User: The target is a protein adenylyltransferase with this sequence: MKRLEEIQEILRQKKPILREKFKVKEIGIFGSFVRGEEKDTSDLDILVELERPVGLIKFVGLQNYLSDELGEKVDLVTKSALKPRIKKNILSEVVYI

The starting design is an 85-residue minibinder: NRIFDLVYNALKEFYKFKGIKNISEEEIKEMAEQFLLDFFKAKGKAKLKKPKEEDFEGIDEDELEEHAKKKFGDDYEELEKFLFQ

A model of the two together, with the target as the first chain:
Amino acid sequence: MKRLEEIQEILRQKKPILREKFKVKEIGIFGSFVRGEEKDTSDLDILVELERPVGLIKFVGLQNYLSDELGEKVDLVTKSALKPRIKKNILSEVVYI
Amino acid sequence: NRIFDLVYNALKEFYKFKGIKNISEEEIKEMAEQFLLDFFKAKGKAKLKKPKEEDFEGIDEDELEEHAKKKFGDDYEELEKFLFQ
């Protein structure tokens, strides 16, 4: 299981592909990996903002790409999909790349 | 298989959005197989009974997206608003 800093470095290296192929405007890490509470079964929570809607298939394609590159099970989330009750807490802890 | 994984995980996201929590991974796999069989039938490959790995070569993801839009109709439109608006 990778540490937060290693995940950040991999994402930083992949940023051109994320921008060009997947239309990623902004990407960050949140949840248990940021809080240092991750377990072997923890998903890696990634917050994303896209330049434009890309559809369900391409969204899942991005999630699969990130899981493969990071070697962690990625749970990809958009800002619009954050439940109102938890949105403020998530945005306060997110580590942007 | 990349295409199967795309469809499988797309269906997981769709049912997560619908709030359906009592669906098993095996049921989602079966629905992903049926989704792809229906997709292949629409492309004129109606005699396939179960997709094989070679059947997935050269699949256009935009065509998969359009098939998903047709299949799920208004629910797909709601999901797009949820994810991207």
């Amino acid at each position: 299981m990778k540490r937060l800093e290693e995940i950040q470095e991999i994402l930083r290296q992949k940023k051109p592909i994320l921008r060009e192929k997947f239309k990623v405007k902004e990407i960050g890490i949140f949840g248990s990996f940021v809080r240092g509470e991750e377990k072997d079964t923890s998903d890696l929570d990634i917050l994303v903002e896209l330049e434009r809607p890309v559809g369900l298939i391409k969204f899942v394609g991005l999630q699969n790409y990130l899981s493969d590159e990071l070697g962690e099970k990625v749970d990809l989330v958009t800002k619009s999909a954050l439940k109102p009750r938890i949105k403020k807490n998530i945005l306060s802890e997110v580590v942007y790349i | 298989n990349r295409i199967f994984d795309l469809v499988y995980n797309a269906l997981k996201e769709f049912y997560k959005f619908k709030g359906i929590k009592n669906i098993s991974e095996e049921e989602i796999k079966e629905m992903a197989e049926q989704f792809l069989l229906d997709f292949f039938k629409a492309k004129g490959k109606a005699k396939l009974k179960k997709p094989k790995e070679e059947d997935f070569e050269g699949i256009d993801e935009d065509e998969l997206e359009e098939h998903a839009k047709k299949k799920f109709g208004d629910d797909y439109e709601e999901l797009e608003k949820f994810l991207f608006q």

What is the site like?

Expert: It centers on a target helix bearing hydrophobic Leu56, Ile57, Phe59 and Val60, just after a loop containing Pro53, Val54 and Gly55. The target also contributes Asn64, Asp75, Thr78, Ser80 and Ala81, among others. Every structure and outcome here is computed, and none is measured.

User: For the first step, is the binder mutation F82H predicted to enhance affinity, reduce it, or be neutral?

Expert: It is predicted to enhance affinity, and this variant becomes the parent on which further mutations are made. In binder helix 4, His82 keeps phenylalanine's contacts with target Ser80 and Ala81 and adds a backbone-to-backbone hydrogen bond with Ala81. Binder Gln85 also gains a backbone bond to Ser80, so histidine may help this end of the chain settle.

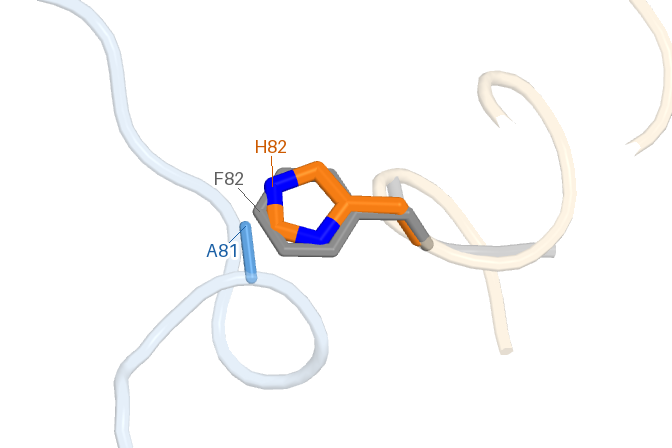
F82H beside target Ala81, with the old side chain gray, the new one orange and the target blue. Each close-up shows one of several predicted models, with close polar atoms joined by dashes; a bond that most other predictions lack is treated as absent in the text.

User: Does predicted binding survive L83I intact?

Expert: No, it weakens greatly in the prediction, so Leu83 stays. Binder Ile83 retains the backbone hydrogen bonds to target Thr78 and Ser80 but loses leucine's packing against target Phe59. Isoleucine branches closer to the backbone, which probably gives it an unsuitable shape for reaching that ring.

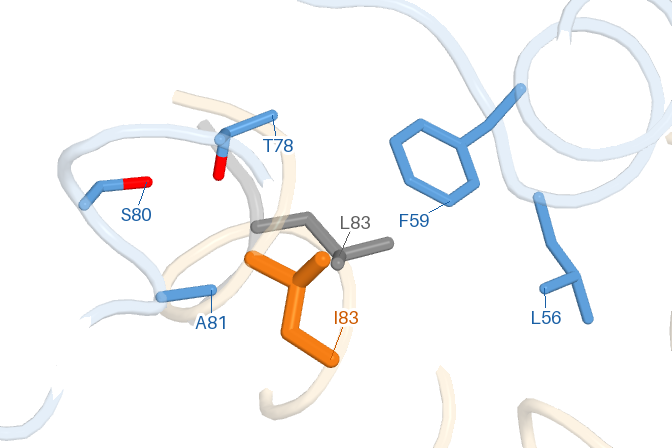
L83I with target Leu56, Phe59, Thr78, Ser80 and Ala81.

User: Does L6M hurt predicted binding?

Expert: Yes, modelled binding suffers badly, and the parent stands. In binder helix 1, Leu6 rests against target Val60, whereas methionine meets target Gly61. Both side chains are hydrophobic, so the fit against valine seems to matter.

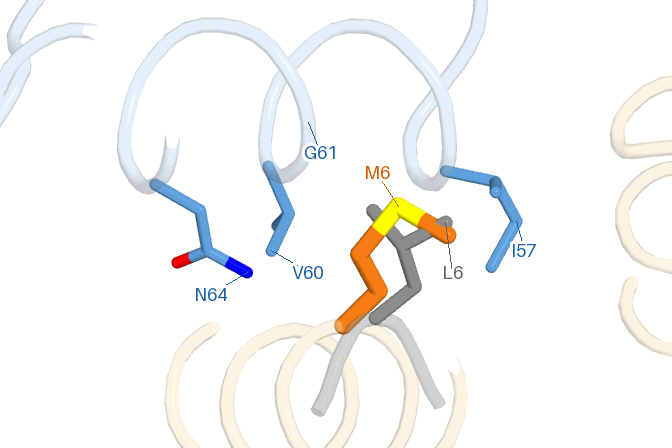
L6M with target Ile57, Val60, Gly61 and Asn64.

User: How would you classify the effect of A10S on affinity?

Expert: As neutral in the prediction, so it is not adopted. Ala10 in binder helix 1 touches target Leu56, and serine reaches target Val60 as well. A small polar group may gain little from these nonpolar neighbors, and binder Gln85 loses its bond to target Ser80.

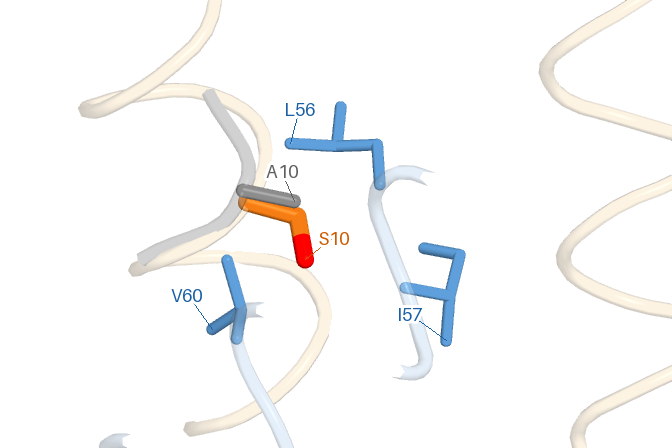
A10S with target Leu56, Ile57 and Val60.

User: Does binding come through L83Y intact?

Expert: Yes, it is predicted to be about the same, and the parent keeps Leu83. Binder Tyr83 preserves the packing against target Phe59 and the backbone bonds to target Thr78 and Ser80. Taken with the isoleucine result, this suggests that reaching Phe59 matters more than whether the side chain is aromatic.

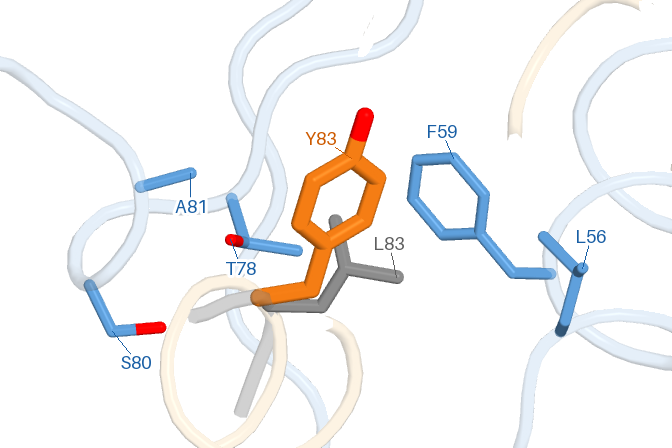
L83Y with target Leu56, Phe59, Thr78, Ser80 and Ala81.

User: Is E65D harmful to binding?

Expert: Yes, the predicted loss is large, so Glu65 stays. From binder helix 3, glutamate lies against target Gly55, Leu56 and Ile57 and hydrogen-bonds to the backbone of the latter two. A carboxylate suits the exposed backbone NH groups at the start of a helix. Aspartate still bonds there but stops packing against Leu56, and the links from binder Asn9 to target Asn64 and binder Lys16 to target Asp75 disappear. The shorter side chain may pull the binder out of position.

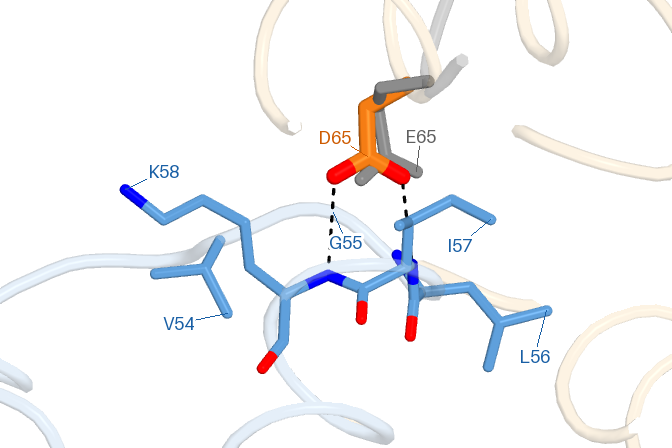
E65D with target Val54 through Lys58.

User: Is F84R affinity-enhancing, affinity-reducing, or neutral?

Expert: It is predicted to be strongly affinity-reducing and is discarded. Phe84 in binder helix 4 nestles among target Leu50, Pro53, Val54, Gly55 and Phe59. The arginine variant has no reliably modelled placement, plausibly because this nonpolar pocket accommodates a charge poorly.

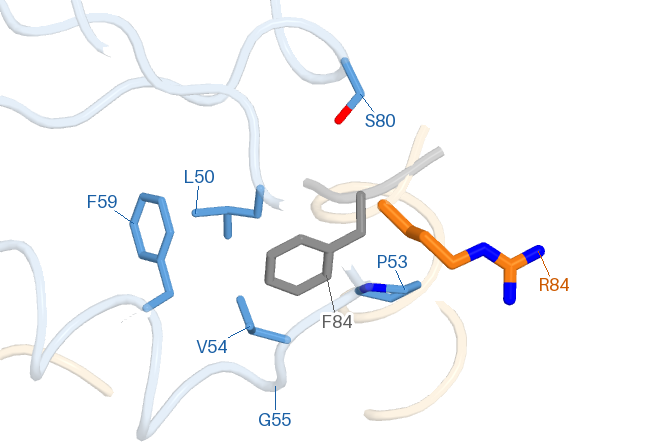
F84R with target Leu50, Pro53, Val54, Gly55, Phe59 and Ser80.

User: Does binding hold up with L6S?

Expert: No, computed binding falls sharply, so Leu6 remains. The serine variant's bound arrangement is too uncertain to describe. Being small and polar, serine probably cannot replace leucine's hydrophobic contact with target Val60.

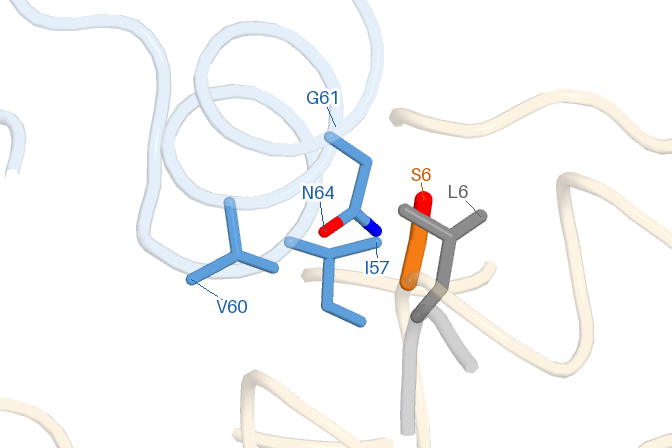
L6S with target Ile57, Val60, Gly61 and Asn64.

User: Does Y76V hurt binding?

Expert: Yes, it is predicted to hurt severely, and the parent is unchanged. Tyr76 in binder helix 4 both leans on target Leu56 and hydrogen-bonds to its backbone. Valine, shorter and without a hydroxyl, makes no lasting target contact. Binder Glu80 picks up a bond to that backbone, apparently without making up the loss.

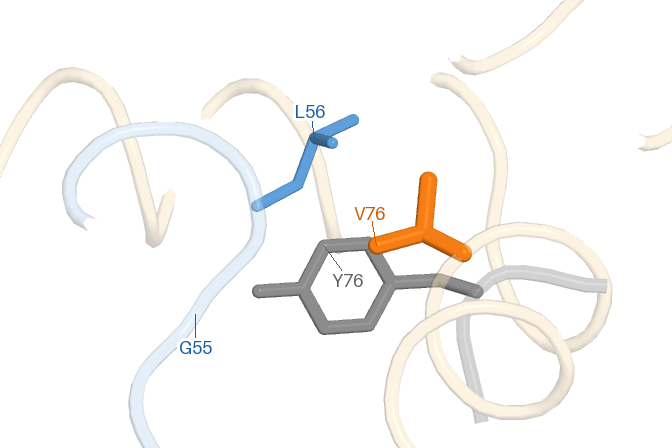
Y76V with target Gly55 and Leu56.

User: Where does L6Q fall: enhancing, reducing, or neutral?

Expert: It reduces predicted affinity and is set aside. Binder Gln6 touches target Ile57 and Gly61 and hydrogen-bonds to the Ile57 backbone, but gives up target Val60. The new polar contact seems an inadequate substitute for leucine's packing.

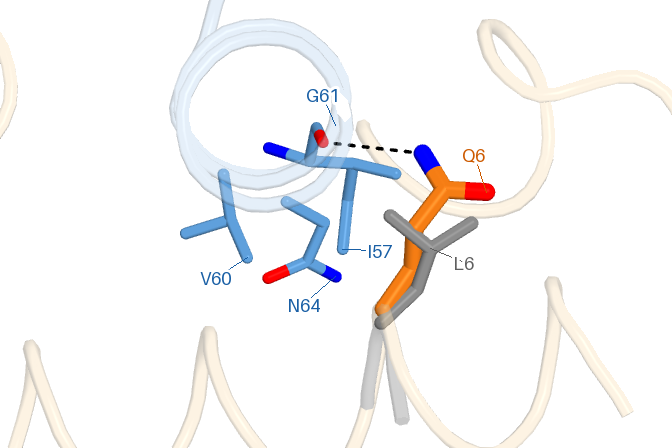
L6Q with target Ile57, Val60, Gly61 and Asn64.

User: Does binding survive E13M intact?

Expert: Yes, and it is predicted to improve, so E13M joins F82H in the parent. In binder helix 1, Glu13 touches target Leu56, while methionine spreads across target Leu56, Phe59 and Val60. A flexible, uncharged side chain likely suits this hydrophobic face better than a carboxylate, which is costly to remove from water.

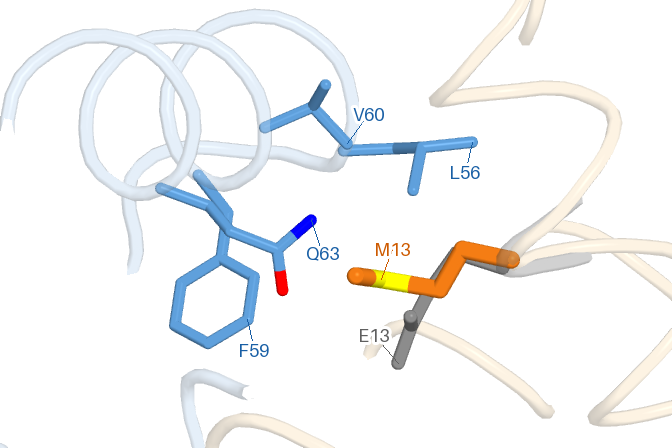
E13M with target Leu56, Phe59, Val60 and Gln63.

User: Does L6Y impair binding?

Expert: Yes, predicted binding is far weaker, and Leu6 is retained. Binder Tyr6 lies against target Gly61 and Asn64 instead of Val60. Its ring may be too bulky for the space leucine occupies.

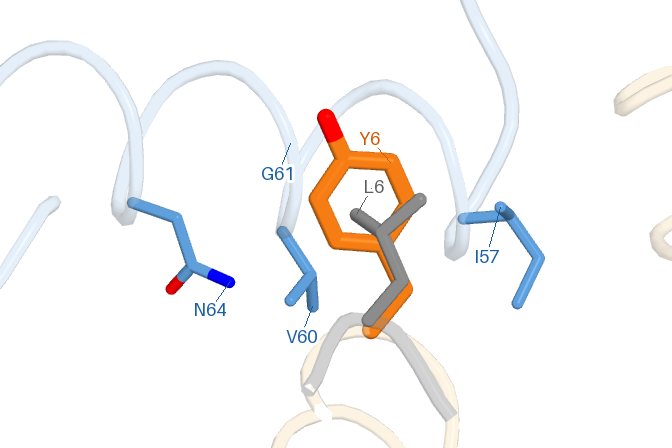
L6Y with target Ile57, Val60, Gly61 and Asn64.

User: How would you classify E65R?

Expert: As strongly affinity-reducing in the prediction, so it is dropped. Binder Glu65 bonds to the backbone of target Leu56, Ile57 and Lys58 in this parent, but no dependable complex emerges with arginine. Its positive side chain cannot accept those hydrogen bonds and may be repelled by Lys58.

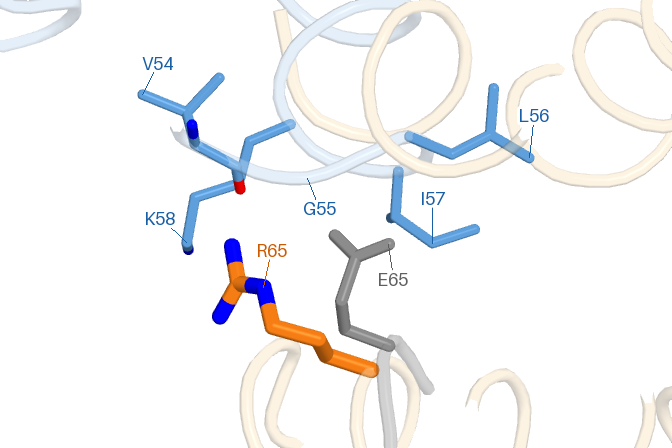
E65R laid onto the parent's pose, with target Val54 through Lys58.

User: Does binding survive L6M now that the parent carries Met13?

Expert: No, it is again predicted to weaken, so Leu6 stays. Binder Met6 now touches target Ile57 as well as Gly61, yet still misses Val60. That supports the idea that this particular contact matters.

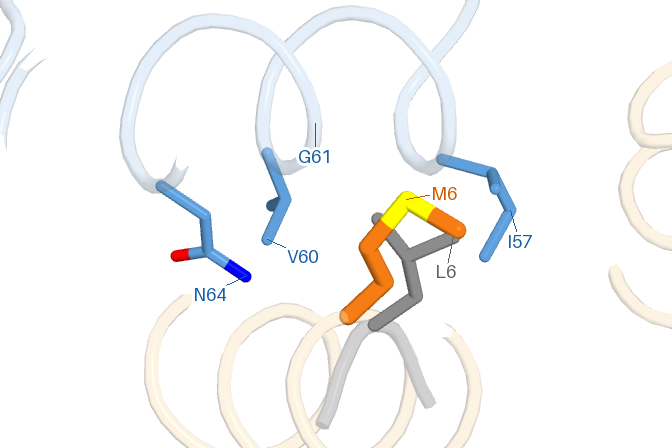
L6M with target Ile57, Val60, Gly61 and Asn64.

User: Does L79E hurt binding?

Expert: Yes, the computed loss is large, and the mutation is rejected. Leu79 in binder helix 4 sits against target Leu56, whereas the glutamate variant cannot be placed with confidence. Putting a charge into a leucine-to-leucine contact is the likely problem.

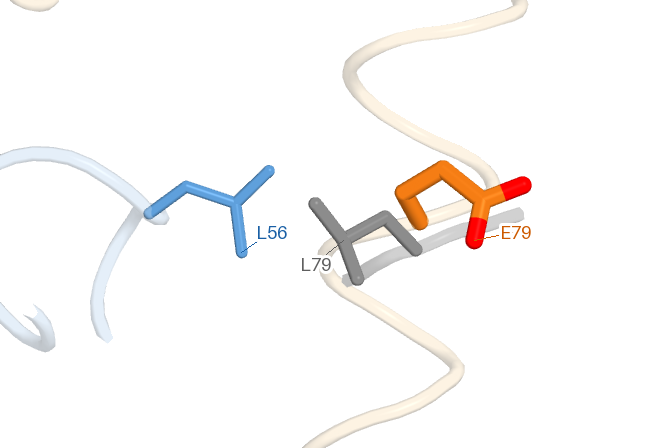
L79E with target Leu56.

User: Does A10L enhance affinity, reduce it, or leave it alone?

Expert: It enhances predicted affinity and is carried into the parent. Binder Leu10 keeps alanine's contact with target Leu56 and extends to Val60. Serine reaches both without benefit, so added hydrophobic bulk probably explains the gain. It comes despite some losses, including binder Met13's contact with Leu56 and the salt bridge from binder Asp62 to target Lys58.

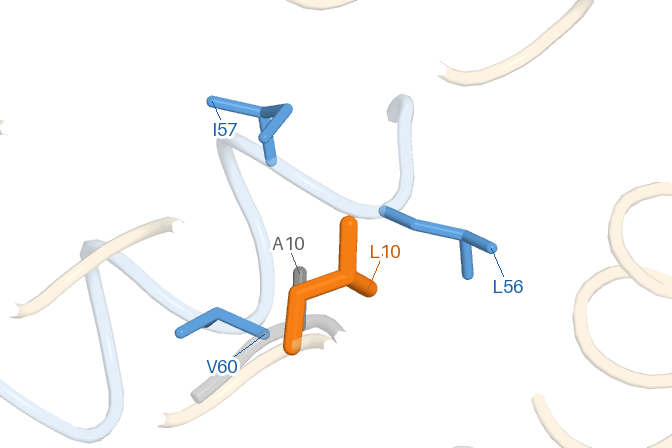
A10L with target Leu56, Ile57 and Val60.

User: Does binding stay intact with E65I?

Expert: No, it is predicted to weaken greatly, so Glu65 remains. Binder Ile65 touches only target Ile57, and its side chain cannot form glutamate's hydrogen bonds. Binder Tyr76 also loses its bond to the target Leu56 backbone. This spot appears to need a polar partner despite its hydrophobic surroundings.

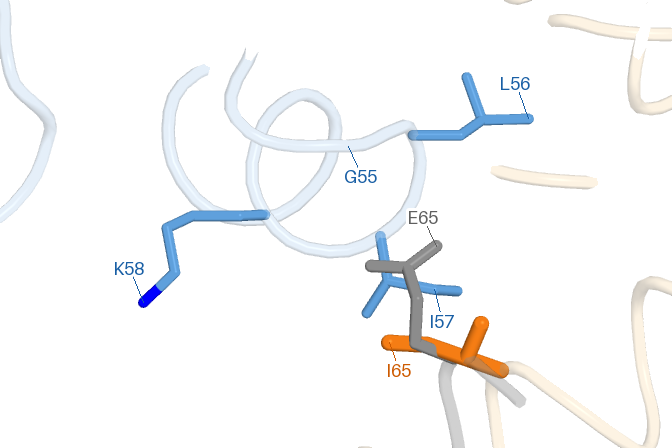
E65I with target Gly55 through Lys58.

User: Which design is best overall?

Expert: The one combining F82H, E13M and A10L, which is predicted to bind far better than the start and has a confidently modelled interface.

Its sequence is: NRIFDLVYNLLKMFYKFKGIKNISEEEIKEMAEQFLLDFFKAKGKAKLKKPKEEDFEGIDEDELEEHAKKKFGDDYEELEKHLFQ

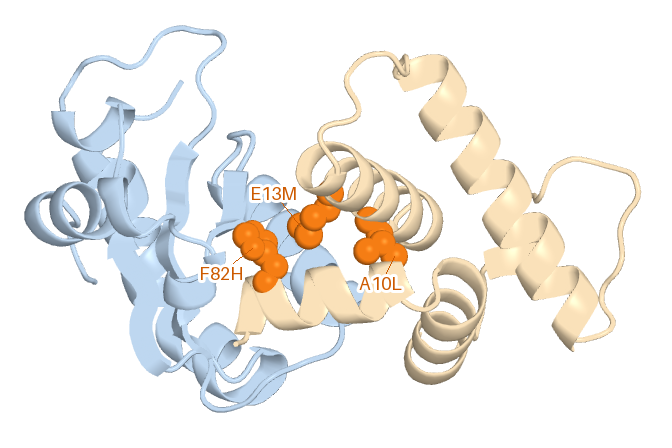
The final complex, with the target pale blue, the binder pale orange and the side chains that differ from the start as orange spheres.

User: What does this target want from a binder?

Expert: The predictions favor well-fitted hydrophobic cover for target Leu56, Phe59 and Val60, supplied by binder Leu6, Leu10, Met13 and Leu79. Binder position 6 is particularly selective, with leucine preferred over methionine, serine, glutamine and tyrosine. Binder position 83 takes leucine or tyrosine to reach target Phe59, while binder Phe84 fits against target Pro53, Val54 and Phe59.

They also favor hydrogen bonds to the target's backbone: binder Glu65 and Tyr76 at the helix start around Leu56, and binder His82, through its own backbone, at Ala81. Binder Asn9 and Lys16 pair with target Asn64 and Asp75, though no mutation tests them directly.

In the binder, the predictions argue against a charge at 79 or 84, isoleucine at 83, a short nonpolar side chain at 76, and shortening Glu65 or removing or reversing its charge.